# Tuning a minibinder against an Asp23/Gls24 family protein

The target is an Asp23/Gls24 family envelope stress response protein from Verrucomicrobiota.

Target sequence: MEQQEPSIEIGDDQDGTLGQIKVNHTVVATIVKMAATSVKGVVGVGGSFIENVSALFSSKDYDKGVRVSEDEGGNYLIELRVHMEYGVELAKTAENLQLTVGKQVTNMTGKTVAAVDVIIEGVKMPEEVAASKKAAAEAAESE

Starting binder sequence: MKKLKYTVELGLVAIRQEDYESDEYSVSYNGGPYIPMSREELKEYLEERKEEVKDDPKELENVKLLLKIFFPNQ

The predicted pose of the binder on its target:
């Protein structure tokens, strides 16, 4: 499976300097998904296990699990739908998720995040998470 | 950023904790309004819902999971 990097086009503008970089909401949604996968206890985004990289980066369904909008001040409003592993402290994990997503989006876009609403759509039992990891590892090994 | 809160939404039941350190919850059923509940009231609510959906395996599984999530030592 081919990994594609998103590209941000930095083109020449009228002044001979680098043009202003536009960060559309689909790129923001990608940043949100990547940040979410780094949070311990988060095992799925938008119905996809975090090990399913092709589903997470599907260009057609960037919005699955992440909704990005802006308030009147241009600040980001983010809604994030996840599955967590059973047995984690949900409140602490949700807090870590909110802080990590907010920080990463601001770091990568320069814009303030006014809210990160975390919706836990379910939990996965540890044995199910282990099975998903084994399946992803076996699929990667078959290359 | 606003106060930290999160929602757990399984099937027709959505449970919101209004503050990380609060024992205050809000519960919505089938897209209805969120009704505030204490932790004890939430336990009673989920036990009643479990009995109500006894013959619906999918909803019963959802309610059992909510009980495991919020009352793991029960």
């Amino acid at each position: 499976m081919e990994q594609q990097e998103p590209s941000i086009e930095i083109g020449d503008d009228q002044d001979g300097t680098l043009g202003q970089i536009k960060v559309n909401h689909t790129v923001v949604a990608t940043i949100v998904k990547m940040a979410a996968t780094s949070v311990k206890g988060v095992v799925g985004v938008g119905g996809s296990f975090i090990e399913n990289v092709s589903a997470l980066f599907s260009s057609k369904d960037y919005d699955k699990g992440v909704r990005v909008s802006e308030d009147e001040g241009g600040n980001y409003l983010i809604e994030l739908r996840v599955h967590m592993e059973y047995g984690v402290e949900l409140a602490k994990t949700a807090e870590n998720l909110q802080l990590t997503v907010g920080k990463q989006v601001t770091n990568m876009t320069g814009k303030t995040v006014a809210a990160v609403d975390v919706i836990i759509e379910g939990v996965k039992m540890p044995e199910e998470v282990a099975a998903s990891k084994k399946a992803a590892a076996e699929a990667a090994e078959s290359e | 950023m606003k106060k930290l809160k999160y929602t757990v939404e399984l099937g027709l039941v959505a449970i919101r904790q209004e503050d990380y350190e609060s024992d205050e919850y809000s519960v919505s059923y089938n897209g209805g309004p969120y009704i505030p509940m204490s932790r004890e009231e939430l336990k009673e609510y989920l036990e009643e819902r479990k009995e109500e959906v006894k013959d619906d395996p999918k909803e019963l599984e959802n309610v059992k999971l909510l009980l495991k999530i919020f009352f793991p030592n029960q």

Every structure and every effect on binding described here is a computational prediction, not a measurement.

## The binder's first strand and its surroundings

Would the Val8→Leu/Pro72→Ile variant be preferred over the starting binder for engaging the target?

Result: Yes, it is predicted to bind better, and it becomes the incumbent, the design on which further mutations are made. In the binder's first strand, Leu8 rests against target Ile120, as valine did. Position 72, in the second helix, makes no lasting target contact in either form. Leucine may fill space better, or removing proline may steady the helix, but the trial cannot separate the two.

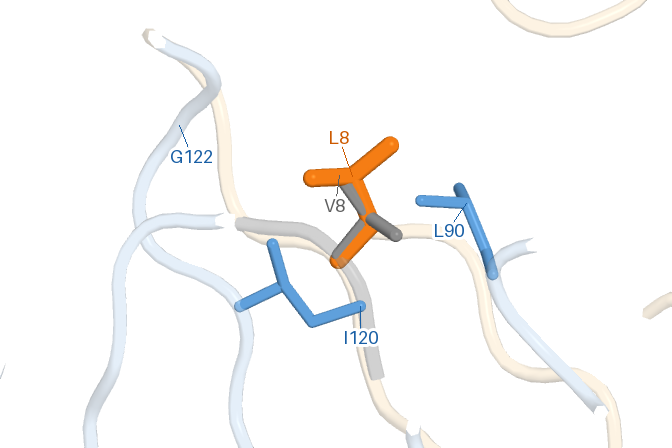
Val8→Leu, with the old side chain gray, the new one orange, and target Leu90, Ile120 and Gly122 blue. Throughout, dashed lines are the polar contacts of just the one model drawn; the discussion ignores those that don't recur across predictions.

Does Tyr6→Phe/Phe70→Asn hurt binding to the target?

Result: Yes, predicted binding suffers greatly. In the incumbent, Tyr6 lies against target Leu90, Ala91, Ala94 and Ile120, while the binder's Phe70 meets target Leu90. The variant cannot be placed reliably on the target. A polar asparagine may suit this nonpolar patch poorly, though either mutation could contribute.

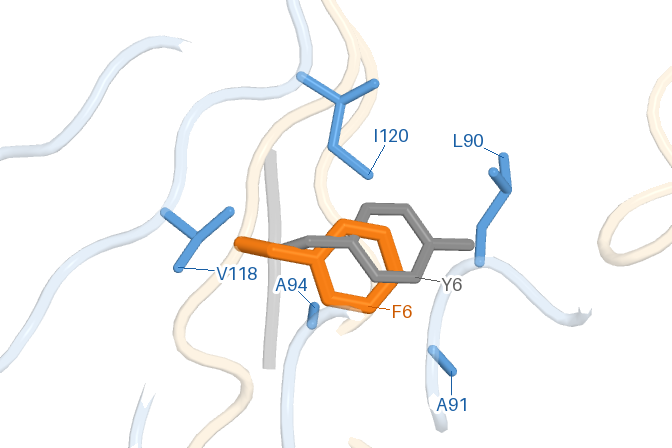
Tyr6→Phe beside target Leu90, Ala91, Ala94, Val118 and Ile120.

Does Tyr6→Glu make this a better or a worse binder?

Result: A far worse binder, by prediction. The ring that covers target Leu90, Ala91, Ala94 and Ile120 is gone, and no dependable complex emerges. Burying a negative charge among these nonpolar side chains is probably costly.

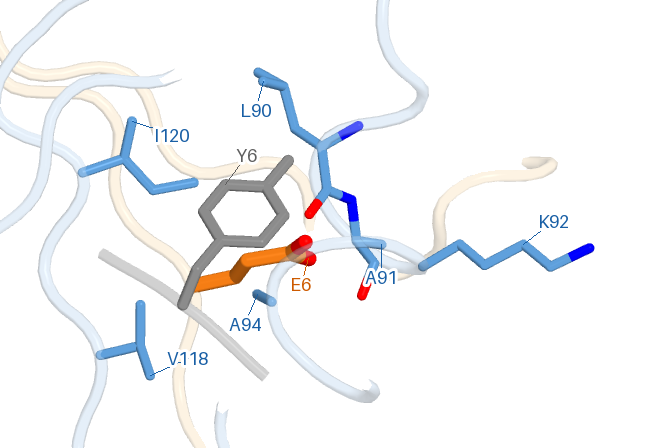
Tyr6→Glu with target residues including Leu90, Ala91, Ala94 and Ile120.

Would Lys5→Trp/Lys68→Ile be preferred over the incumbent?

Result: No, the incumbent is predicted to bind better. Its loop residue Lys5 only grazes target Ala94, Gln98 and Val118, and its helical Lys68 leans on target Tyr86. With both lysines replaced by hydrophobic residues, the binding arrangement becomes uncertain, and neither mutation can be singled out.

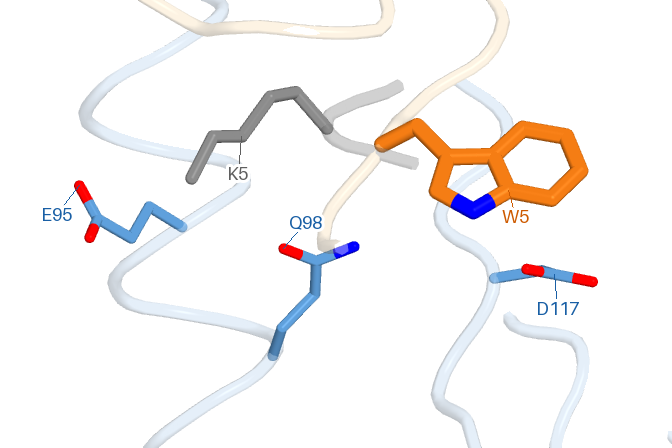
Lys5→Trp near target Glu95, Gln98 and Asp117.

Is Tyr6→Arg harmful to binding?

Result: Yes, modelled binding suffers badly. With arginine replacing the ring against target Leu90, Ala91, Ala94 and Ile120, the binder finds no convincing placement. Both charges fare poorly here, which suggests that the patch needs an uncharged partner.

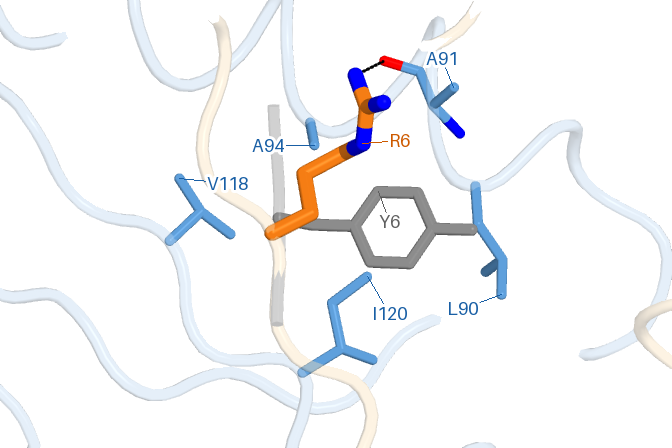
Tyr6→Arg among target Leu90, Ala91, Ala94, Val118 and Ile120.

## The binder's second helix and loops

Does Lys68→Ile alone give a better or a worse binder?

Result: Probably a worse one, though the prediction leaves some doubt. Position 68 still touches target Tyr86, but the binder's neighbouring Ile69 loses its contact with that ring. The shorter, branched side chain may shift how the helix sits.

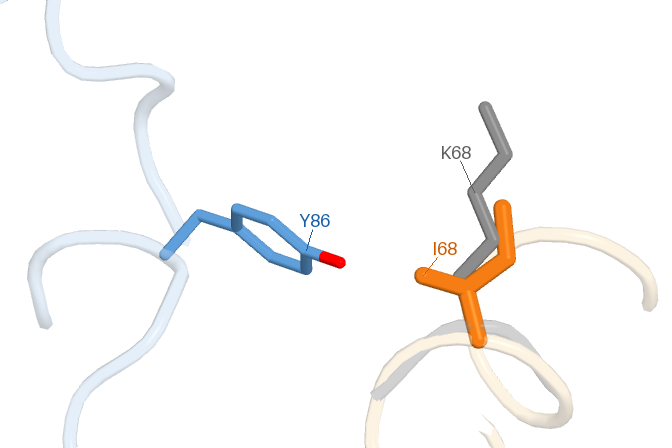
Lys68→Ile next to target Tyr86.

Would Phe70→Met be favored over the incumbent for engaging the target?

Result: Yes, it is predicted to bind far better and becomes the incumbent, keeping Leu8 and Ile72. Met70 only brushes target Leu90, where phenylalanine sat against it. Elsewhere, binder Gln74 now contacts Leu90 and hydrogen-bonds to its backbone, binder Thr7 gains contact with target Ile119, and binder Lys68 leaves target Tyr86. A slimmer, more flexible side chain may let the end of the binder settle onto the target.

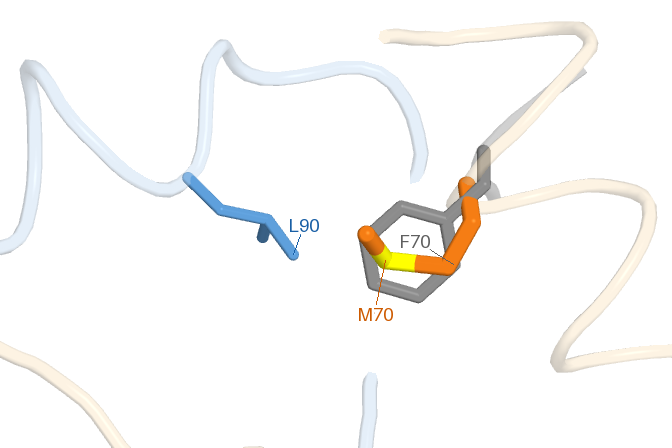
Phe70→Met next to target Leu90.

Does Tyr6→Phe/Tyr20→Met hurt binding?

Result: Yes, predicted binding suffers. Phe6 keeps tyrosine's target partners, while Met20, in a binder loop, retains target Ala91 and adds Lys92. These contacts do not explain the decline.

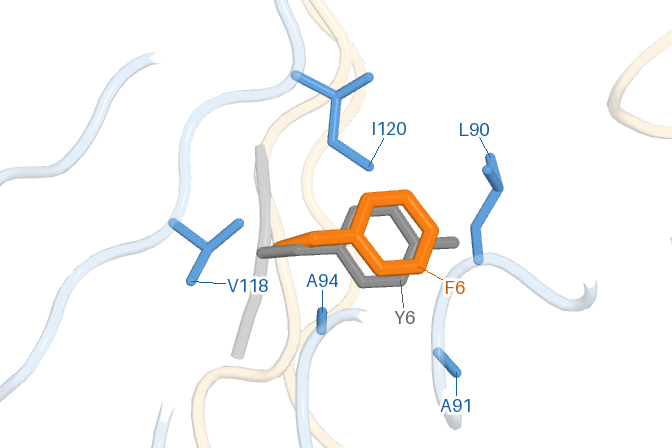
Tyr6→Phe with target Leu90, Ala91, Ala94, Val118 and Ile120.

Does Ile69→Val turn this into a better or a worse binder?

Result: Neither; predicted binding stays comparable, and the incumbent stands. Valine still reaches target Tyr86, Leu90 and Val123, although binder Thr7 loses touch with target Ile119. A smaller nonpolar side chain seems sufficient in this setting.

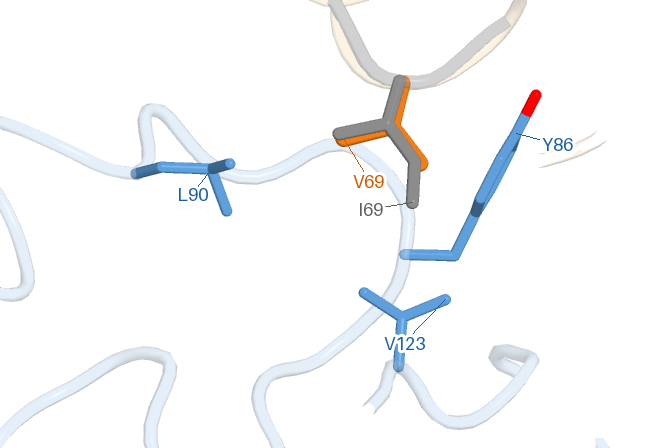
Ile69→Val among target Tyr86, Leu90 and Val123.

Would Lys5→Val/Tyr20→Met be preferred over the incumbent?

Result: No; neither design is expected to bind better. Binder Val5 skims target Gln98 and Val118 as lysine does, and Met20 again adds target Lys92 to the Ala91 contact. Methionine is tolerated here, which points toward Phe6 as the liability in Tyr6→Phe/Tyr20→Met.

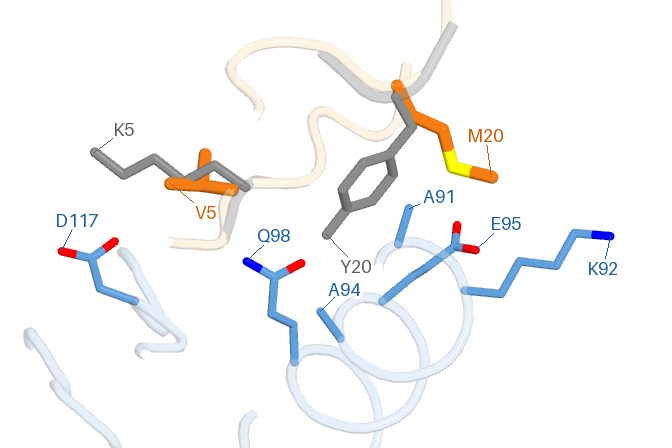
Lys5→Val/Tyr20→Met with target residues including Ala91, Lys92 and Gln98.

Does Lys5→Val on its own weaken binding?

Result: No, it is computed to be essentially neutral, and it is not carried forward. Glancing contacts with target Gln98 and Val118 give way to a firmer one with Ala91. The lysine's charge appears dispensable in this binder loop.

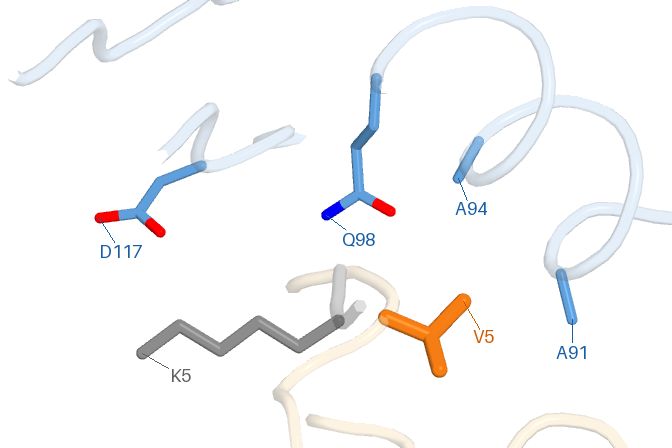
Lys5→Val near target Ala91, Ala94, Gln98 and Asp117.

## Along the paired strands

Is the binder better or worse with Thr7→Ile/Gln17→Trp?

Result: Far worse, according to the prediction. The incumbent's Thr7 forms backbone hydrogen bonds with target Val118 and Ile120 and lies against Ile119, while its second-strand Gln17 just reaches target Ala91. The variant has no reliable bound arrangement. Isoleucine could in principle keep those backbone bonds, so side-chain fit at either site may be responsible.

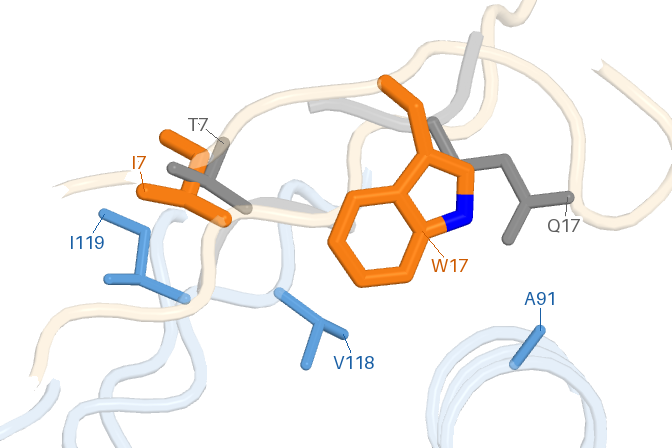
Thr7→Ile/Gln17→Trp with target Ala91, Val118 and Ile119.

Would Leu8→Val/Arg49→Leu engage the target better than the incumbent?

Result: No, the incumbent is predicted to bind far better. Binder position 8 touches target Ile120 either way, and position 49, in the first helix, has no stable target contact before or after. The contacts leave the loss unexplained. A preference for Leu8 would agree with the first trial, but replacing Arg49 might also unsettle the binder's fold.

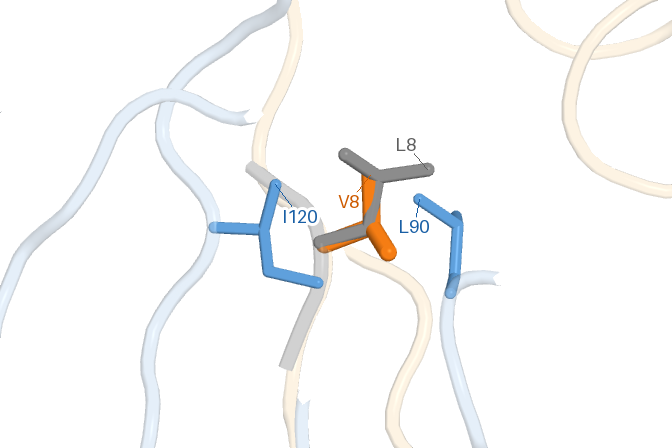
Leu8→Val beside target Leu90 and Ile120.

Does Tyr6→Phe by itself hurt binding?

Result: Yes, modelled binding suffers. Both rings contact target Leu90, Ala91, Ala94 and Ile120. Only the hydroxyl differs, so it appears to matter, although the contacts do not reveal why.

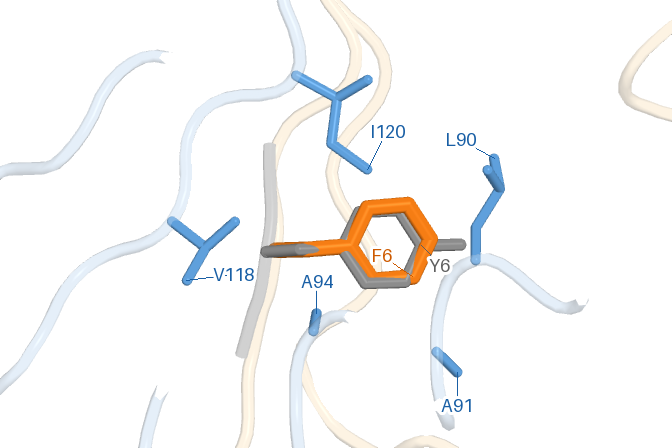
Tyr6→Phe among target Leu90, Ala91, Ala94, Val118 and Ile120.

Does Lys3→Arg/Tyr6→Phe yield a better or a worse binder?

Result: A worse binder, as computed. Binder loop position 3 holds no persistent target contact with either side chain. Phe6 keeps tyrosine's partners and adds target Val118, yet neither this nor the arginine appears to offset the missing hydroxyl.

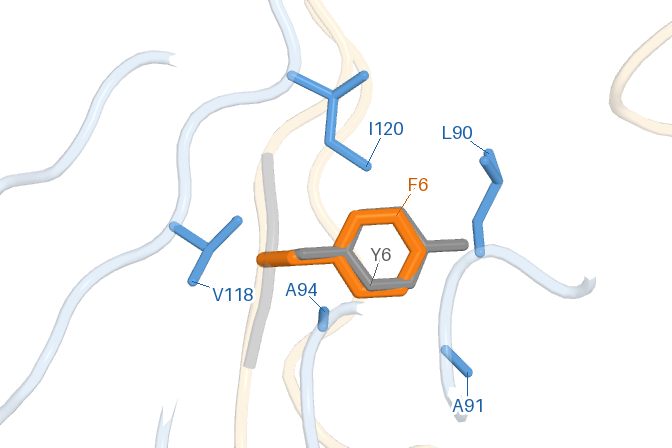
Tyr6→Phe near target Leu90, Ala91, Ala94, Val118 and Ile120.

## An outlying loop and the hydrophobic face

Would Ser38→Thr be preferred over the incumbent?

Result: No; predicted binding is about the same, so Ser38 stays. Neither residue engages the target steadily from this binder loop, which probably explains why an added methyl group matters little.

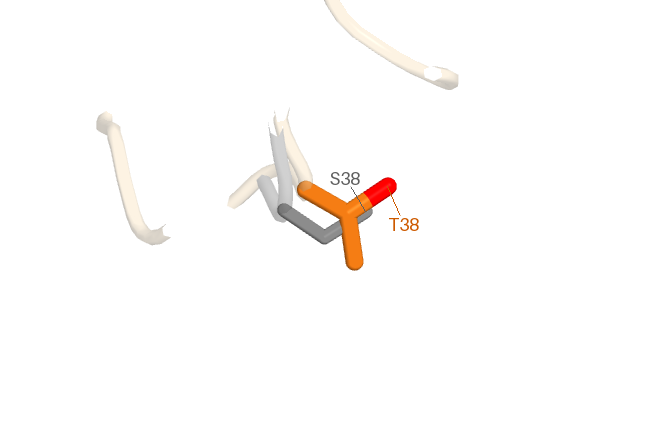
Ser38→Thr, with no target residue close enough to draw.

Is Tyr6→Phe/Ile69→Val harmful to binding?

Result: Yes, predicted binding suffers greatly. Phe6 retains tyrosine's contacts, but Val69 loses target Val123 while keeping Tyr86 and Leu90. Valine alone is neutral and phenylalanine alone costs less, so the shorter side chain may be tolerated only while Tyr6 holds the binder in place.

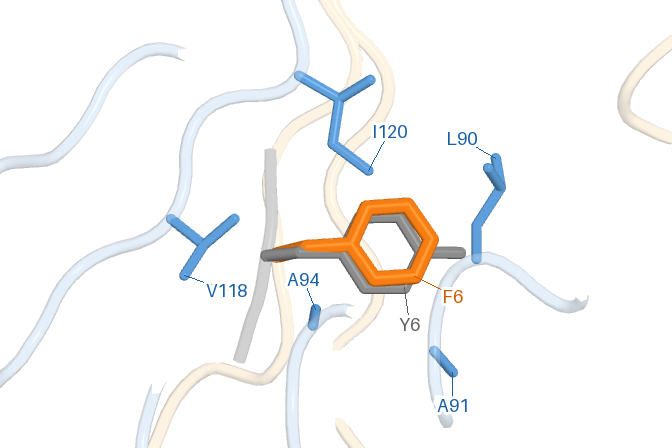
Tyr6→Phe alongside target Leu90, Ala91, Ala94, Val118 and Ile120.

Does Leu65→Tyr make a better or a worse binder?

Result: A far worse binder is predicted. Leu65, in the binder's second helix, nestles against target Tyr86 and Val123, and with tyrosine there no trustworthy complex forms. The larger, rigid ring probably does not fit.

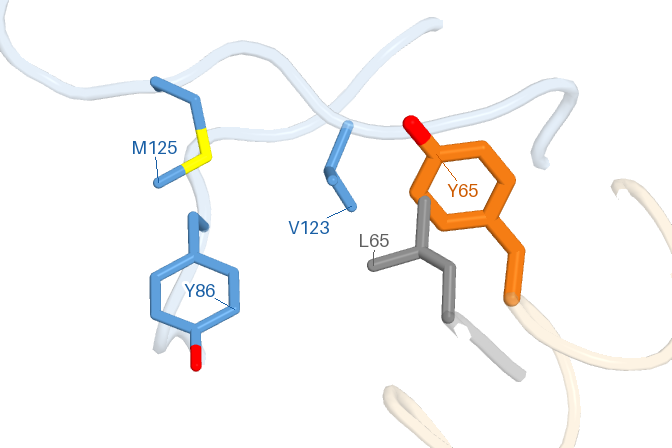
Leu65→Tyr near target Tyr86, Val123 and Met125.

## The whole interface

The best design overall carries Val8→Leu/Phe70→Met/Pro72→Ile. It is predicted to bind far better than the starting binder, with a confidently modelled interface.

Final binder sequence: MKKLKYTLELGLVAIRQEDYESDEYSVSYNGGPYIPMSREELKEYLEERKEEVKDDPKELENVKLLLKIMFINQ

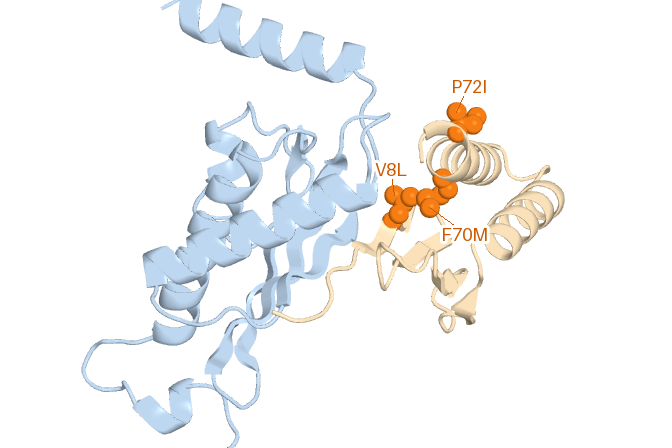
The final complex, with the target pale blue, the binder pale orange, and side chains that differ from the start as orange spheres.

The predictions favor a binder that pairs a strand with the target and covers the adjoining nonpolar surface. Binder Thr7 and Glu9 supply the backbone hydrogen bonds along target Val118 to Ile120, and Glu9 forms a salt bridge with target Arg81. Binder position 6 favors tyrosine over every replacement tried. Leu8 and Ile72 are favored as a pair, with their separate contributions unresolved.

On the binder's second helix, the predictions favor aliphatic side chains, Leu65 and Ile69, against target Tyr86 and Val123. Flexible methionine is preferred to phenylalanine at position 70, and with it binder Gln74 hydrogen-bonds to the backbone of target Val88 and Leu90. Binder positions 5, 20 and 38 seem to allow modest changes.

The predictions argue against a charge or a missing hydroxyl at binder position 6, tyrosine at 65 and probably isoleucine at 68. They also caution against assuming that a neutral mutation, such as Ile69→Val, stays neutral when combined with another.